Engineer: The target is a glucosaminidase domain-containing protein from Holdemania.

Target sequence: MALLELAEEYSISPIYAVAVFVLESGWGSSSAWLAKHNPAGIRCGDRYCTYSTATDGLRRMFEIMADYYGNGLTTVAQQRSLWSEAEDTDLIVQLMEQLAEEKETWN

Starting nanobody, numbered sequentially along the chain: QLQLVESGGGLVQAGGSMRLSCAASGSIVVTIMGWHRQAPGKQRELVAAILGRYTAYDDSVKGRFTISRDNTKNTVYLQMNSLKVEDTAVYYCARVAFLFQDVEFYWGQGTQVTVSS

Analyst: All structures and binding outcomes here are computed rather than measured.

Engineer: If Tyr54Val goes into the binder, is the complex more or less stable?

Analyst: More stable, as predicted. In CDR2, tyrosine rests against the target's Trp27, Leu95 and Gln98, and valine keeps Trp27 and Gln98. A compact side chain may fit more easily than a large ring, though the contacts alone don't explain the gain. Val54 enters the parent sequence, the baseline for the next comparison.

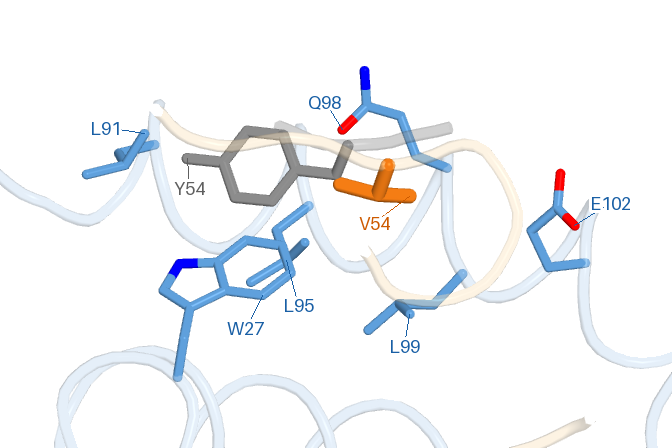
Tyr54Val, with the old side chain gray, the new one orange, and target residues including Trp27, Leu95 and Gln98 blue. Only one of the repeated predictions is pictured each time, with dashes for its possible hydrogen bonds; a bond that most other predictions lack is treated as absent in the text.

Engineer: Does Gln101Thr damage binding?

Analyst: It doesn't; predicted binding is steady. This CDR3 glutamine only grazes the target's Ala2, and threonine grazes Met1 and Ala2, so neither seems to contribute much. The parent sequence keeps Gln101.

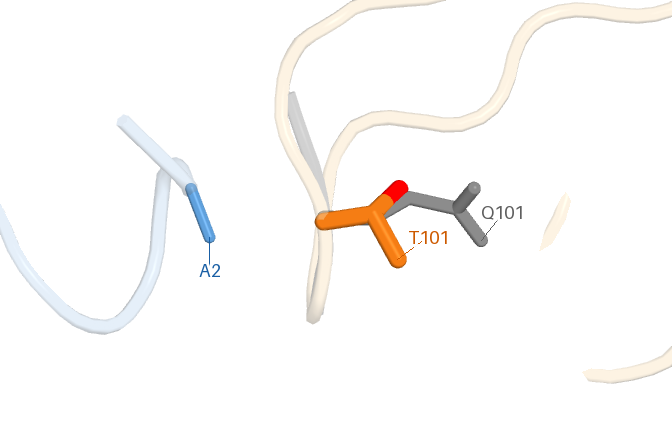
Gln101Thr beside the target's Ala2.

Engineer: Does Phe100Pro with Asp102Thr disrupt association with the target?

Analyst: Yes, modelled association is disrupted. CDR3 gives up the phenylalanine's packing against the target's Leu4 and Trp106 and the aspartate's hydrogen bond to the Met1 backbone, leaving only glancing contacts. Binder Arg53 also loses its salt bridge to target Glu102. Neither mutation can be blamed alone, and both are dropped.

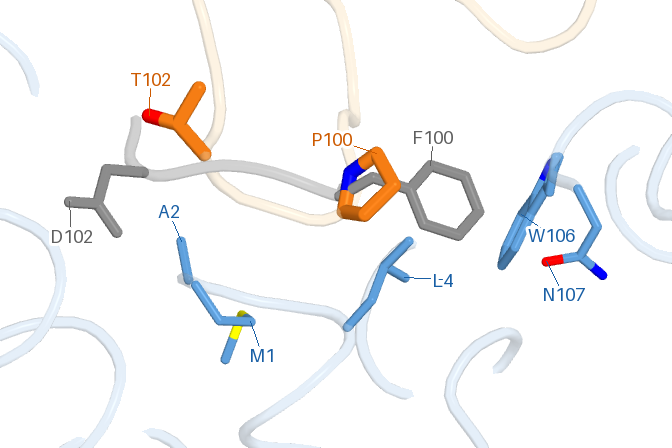
Phe100Pro and Asp102Thr near the target's Met1, Leu4 and Trp106.

Engineer: How does the variant with Ala56His and Phe105Thr fare against the parent sequence?

Analyst: It fares better in the predictions. In CDR2, histidine meets the target's Trp27 as alanine does, perhaps offering the indole a broader surface. In CDR3, threonine gives up phenylalanine's contact with target Leu34 and just brushes Gly28, while binder Val103 gains target Phe21. The credit can't be divided, and both mutations carry forward.

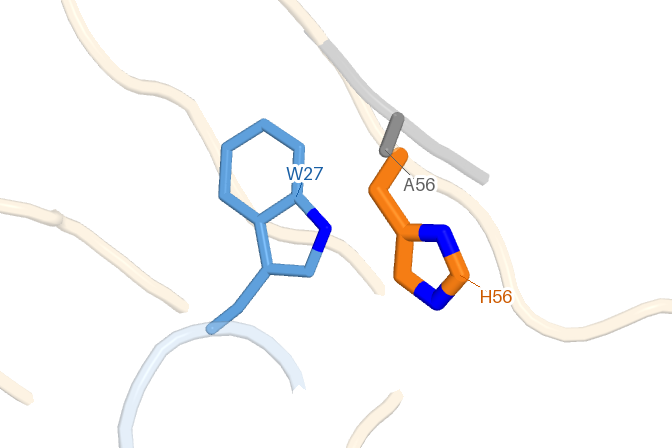
Ala56His beside the target's Trp27.

Engineer: Describe the change in predicted affinity from Ala49Phe with Gly52Tyr.

Analyst: Predicted affinity falls, although both CDR2 positions add contacts. Phenylalanine keeps the target's Trp27 and reaches Ser29. Tyrosine lies against the target's Leu99 and Glu102 and hydrogen-bonds to its Thr105 and Trp106. However, binder Val30 loses target Trp106, so the added bulk may displace neighbours. Neither mutation is kept.

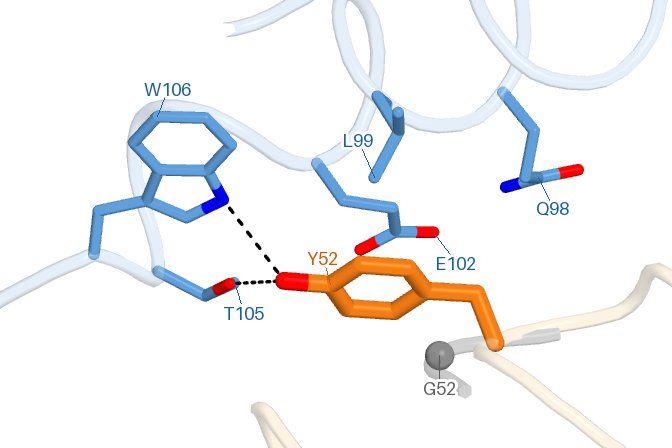
Gly52Tyr among the target's Leu99, Glu102, Thr105 and Trp106.

Engineer: With Gly52Asn and Thr55Ile, is the complex more or less stable?

Analyst: Less stable, by prediction. Before and after, binder position 52 only skims target Glu102, and position 55 target Trp27. Both variants that replace Gly52 do worse, which could mean CDR2 needs glycine's backbone freedom, but each carries a second mutation. The parent sequence stands.

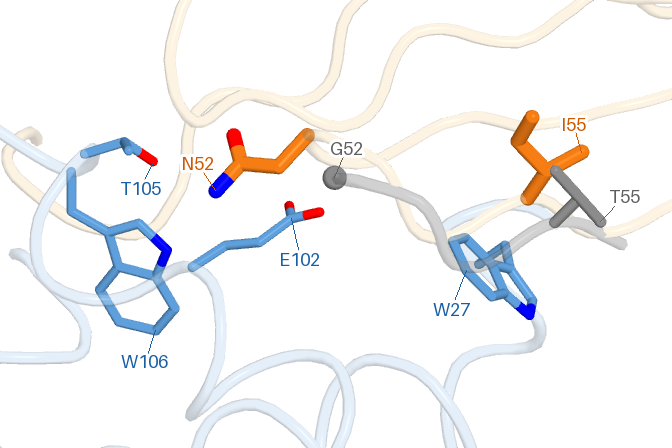
Gly52Asn and Thr55Ile with the target's Trp27, Glu102, Thr105 and Trp106.

Engineer: Assess whether Gln101Ser damages binding.

Analyst: It does; predicted binding suffers. Both residues lightly touch the target's N-terminus, but with serine, binder Asp102 stops packing against target Met1, and binder Val103 loses target Phe21 and Ala54. The cost may come from a shift in CDR3, though why threonine is tolerated in the earlier background is unclear. Gln101 stays.

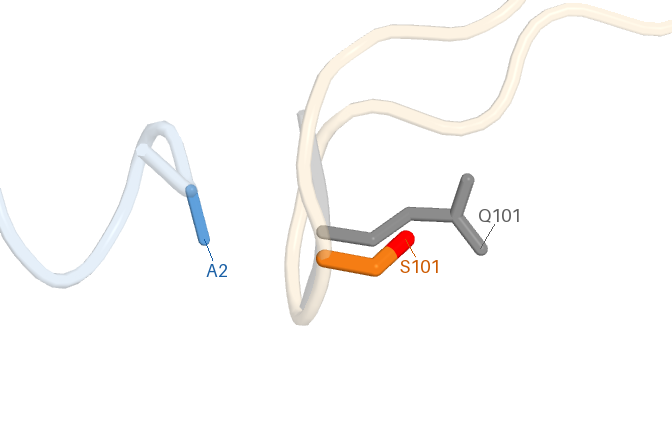
Gln101Ser next to the target's Ala2.

Engineer: Does Leu51Tyr disrupt association?

Analyst: Yes, it is predicted to. This CDR2 leucine sits against the target's Trp27 and Leu99; tyrosine keeps Leu99 but trades Trp27 for Val18. A rigid ring may suit this hydrophobic patch less well than a branched aliphatic chain. The parent sequence retains Leu51.

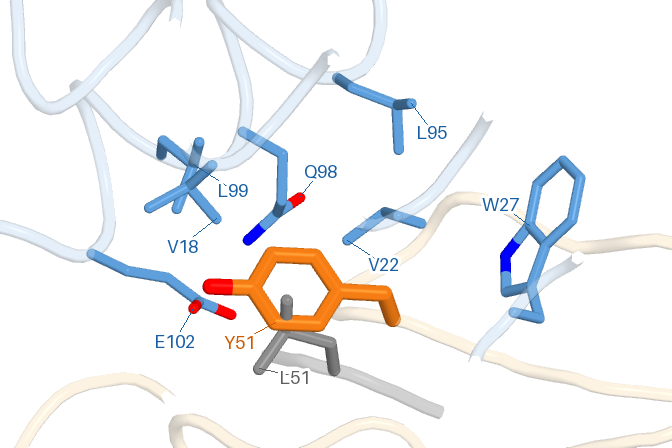
Leu51Tyr amid the target's Val18, Trp27 and Leu99.

Engineer: How does the variant with Phe100Trp and Val103Ile compare with the parent sequence?

Analyst: It fares worse in the model. Tryptophan holds the target's Trp106 but loses Leu4, while isoleucine keeps target Phe21 and exchanges Ala54 for Trp33 and Leu58. Binder Phe98 comes away from target Leu3 and Phe21, suggesting that the larger pair unsettles CDR3. Both are left out.

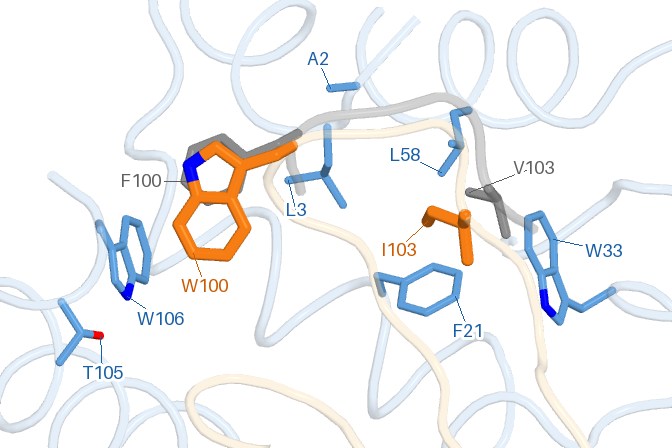
Phe100Trp and Val103Ile with the target's Phe21, Trp33, Leu58 and Trp106.

Engineer: What happens to predicted affinity with Asp102Asn?

Analyst: Predicted affinity falls. Asparagine preserves the hydrogen bond to the backbone of target Met1 but no longer packs against that residue. It also removes a negative charge, which may be useful near the target's positively charged amino terminus. Asp102 remains.

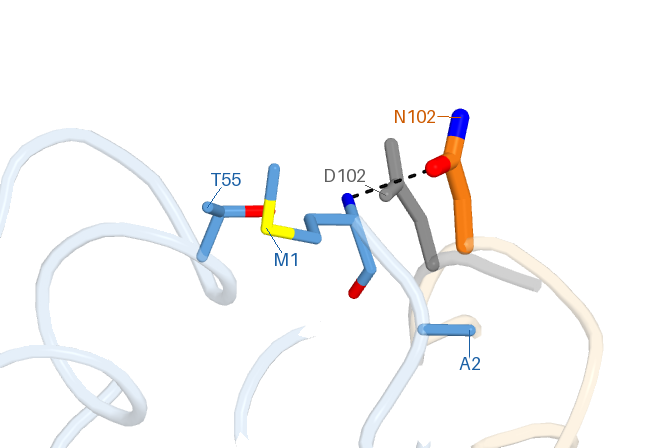
Asp102Asn near the target's Met1, Ala2 and Thr55.

Engineer: If Arg53Asn goes in, is the complex more or less stable?

Analyst: About equally stable, as computed. The CDR2 arginine's salt bridge to target Glu102 gives way to asparagine packing against Gln98, and binder Ile32 and Val54 pick up target Val22 and Gln94. Either these compensate or the salt bridge is worth little. The parent sequence is unchanged.

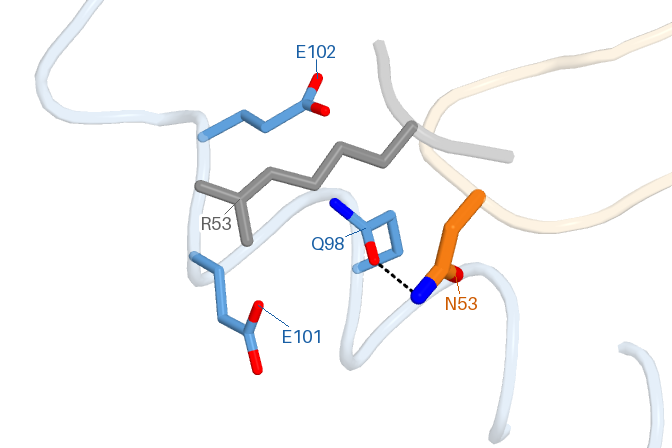
Arg53Asn facing the target's Gln98, Glu101 and Glu102.

Engineer: Assess whether Val54Lys damages binding.

Analyst: It doesn't; predicted binding holds. Lysine loses the target's Gln98 but keeps Trp27 and Leu95 and hydrogen-bonds to Gln94. Its aliphatic stem plausibly stands in for valine while its tip finds a polar partner. With no clear gain, Val54 stays.

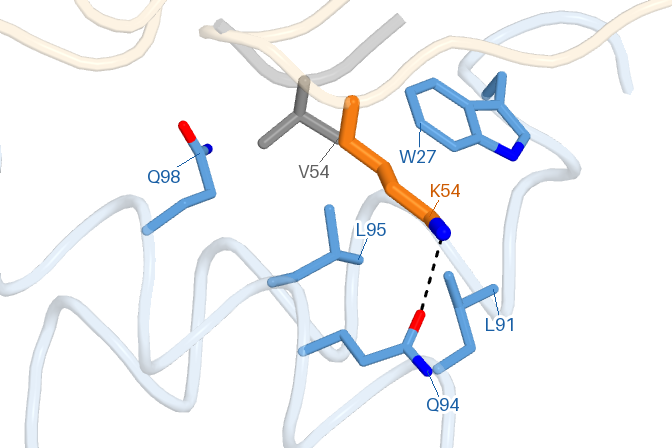
Val54Lys beside the target's Trp27, Gln94, Leu95 and Gln98.

Engineer: Do Ile32Pro and Asp102Pro together disrupt association?

Analyst: Yes, predicted association is disrupted. In CDR1, isoleucine's packing against target Trp27 dwindles to a light touch. In CDR3, the hydrogen bond to target Met1 disappears. Proline restricts the backbone and lacks an amide hydrogen, so either loop may be distorted. Neither mutation is retained.

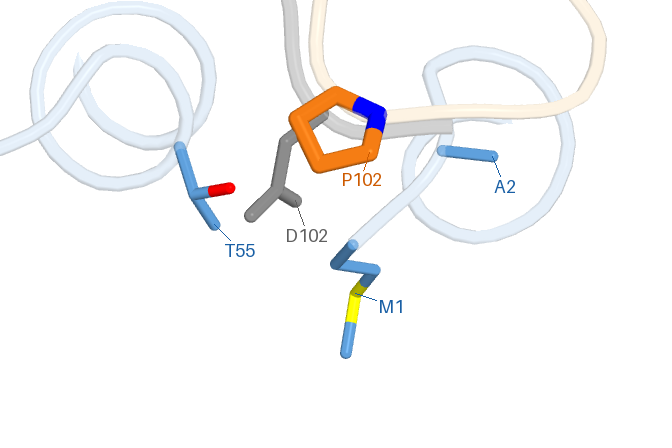
Asp102Pro near the target's Met1 and Ala2.

Engineer: How does the variant with Val30Asp and Asp102Arg fare?

Analyst: About equally with the parent sequence, in the predictions. Arginine forfeits the hydrogen bond to target Met1, while the new CDR1 aspartate keeps valine's contact with target Trp106 and bonds to the Asn107 backbone. A gain may offset a loss, or both may matter little. Neither carries forward.

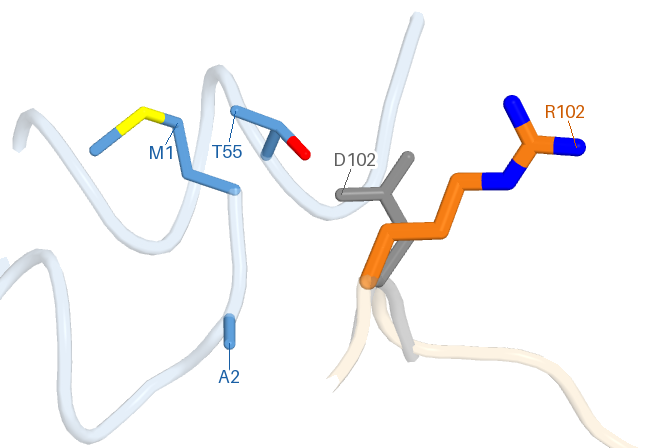
Asp102Arg alongside the target's Met1, Ala2 and Thr55.

Engineer: Describe the change in predicted affinity from Phe100Pro with Asp102Gly.

Analyst: Predicted affinity falls. Proline makes a backbone hydrogen bond with target Ala2 but gives up Leu4 and Trp106, and glycine lets go of Met1. The backbone bonds from binder Phe98 and Leu99 to target Leu3 and Leu4 also vanish. Stiffening one position while loosening another may reshape CDR3 unfavorably. The parent sequence stands.

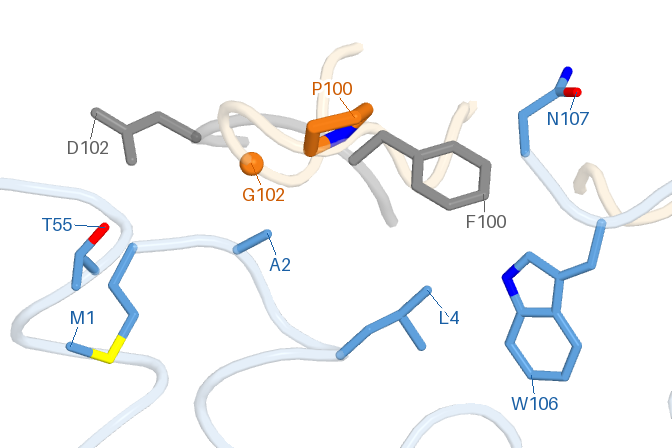
Phe100Pro and Asp102Gly with the target's Met1, Ala2, Leu4 and Trp106.

Engineer: If Phe100Glu goes in, is the complex more or less stable?

Analyst: More stable, as predicted. Glutamate abandons the target's Leu4 and Trp106 and merely brushes Met1 and Ala2, and CDR3 loses hydrogen bonds to target Met1, Leu3 and Leu4. Meanwhile CDR1 gains: binder Val29 meets target Glu102, and binder Val30 bonds to that residue through the backbone and packs against target Leu99.

The binder may settle differently, with the new negative charge favorably near the target's amino terminus. Similar CDR1 contacts appear in the poorer Phe100Pro variants, so they can't be the whole explanation. Glu100 joins the parent sequence.

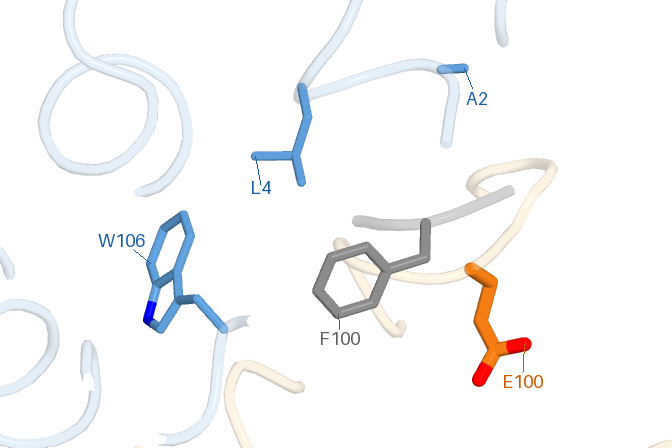
Phe100Glu with the target's Ala2, Leu4 and Trp106.

Engineer: Does Val103Trp damage binding?

Analyst: It does; modelled binding suffers. Tryptophan keeps valine's partners, the target's Trp33 and Leu58, and adds Leu3, Phe21 and Phe62. But binder Phe98 and Leu99 lose their packing against target Leu3 and Leu4, so the indole may fit at the expense of the rest of CDR3. Val103 stays.

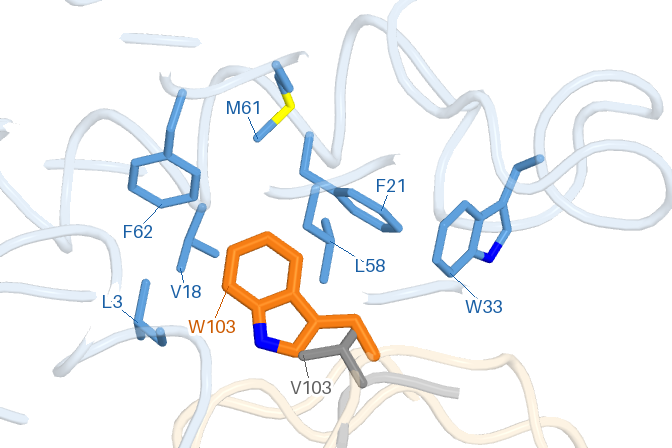
Val103Trp among the target's Leu3, Phe21, Trp33, Leu58 and Phe62.

Engineer: Does Leu51Phe disrupt association?

Analyst: Yes, computed association is disrupted. Phenylalanine keeps the target's Leu95 and Leu99 and adds Val18, Val22 and Trp27, yet binder Val30 loses its hydrogen bond to target Glu102, and binder Val54 loses target Gln98. Since tyrosine also does worse, the ring's bulk or shape is the likelier problem than a hydroxyl. Leu51 remains.

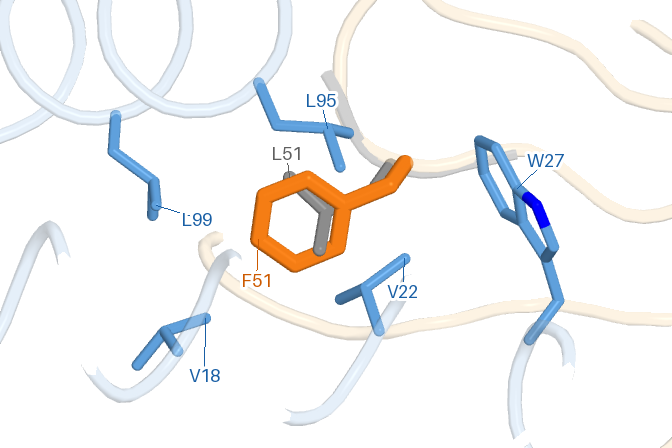
Leu51Phe amid the target's Val18, Val22, Trp27, Leu95 and Leu99.

Engineer: Which design is best overall?

Analyst: The one carrying Tyr54Val, Ala56His, Phe100Glu and Phe105Thr. It is predicted to bind far better than the start, and its interface is modelled with confidence.

Final sequence: QLQLVESGGGLVQAGGSMRLSCAASGSIVVTIMGWHRQAPGKQRELVAAILGRVTHYDDSVKGRFTISRDNTKNTVYLQMNSLKVEDTAVYYCARVAFLEQDVETYWGQGTQVTVSS

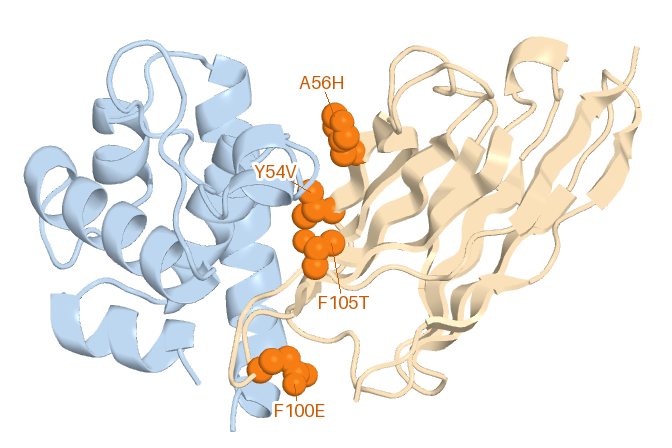
The final complex, with the target pale blue, the binder pale orange and side chains that differ from the start as orange spheres.

Engineer: What does this target want from a binder?

Analyst: The predictions favor hydrophobic coverage by mostly moderate-sized side chains. The target's Trp27 is a hub, met by binder Ile32, Ala49, Val54 and His56. Binder position 51 favors leucine against target Leu95 and Leu99, and position 54 accepts valine or lysine. In CDR1, Val29 and Val30 cover the target's Glu102 and Trp106.

In CDR3, Phe98 lies against target Leu3, Val18 and Phe21, and binder Leu99 against target Leu4 and Trp106, though neither position is varied. A small valine at binder position 103 suits target Trp33 and Leu58. Near the target's amino terminus, the predictions favor the binder's acidic Glu100 and Asp102, although arginine at 102 is tolerated alongside Val30Asp. The salt bridge from binder Arg53 appears dispensable.

They disfavor aromatic rings at binder position 51, tryptophan at 103, serine at 101 and asparagine at 102. Loop prolines and replacements for Gly52 also look unfavorable, though only paired mutations support that. Above all, a larger side chain that touches more of the target can still lower predicted affinity, apparently by costing its neighbours their contacts.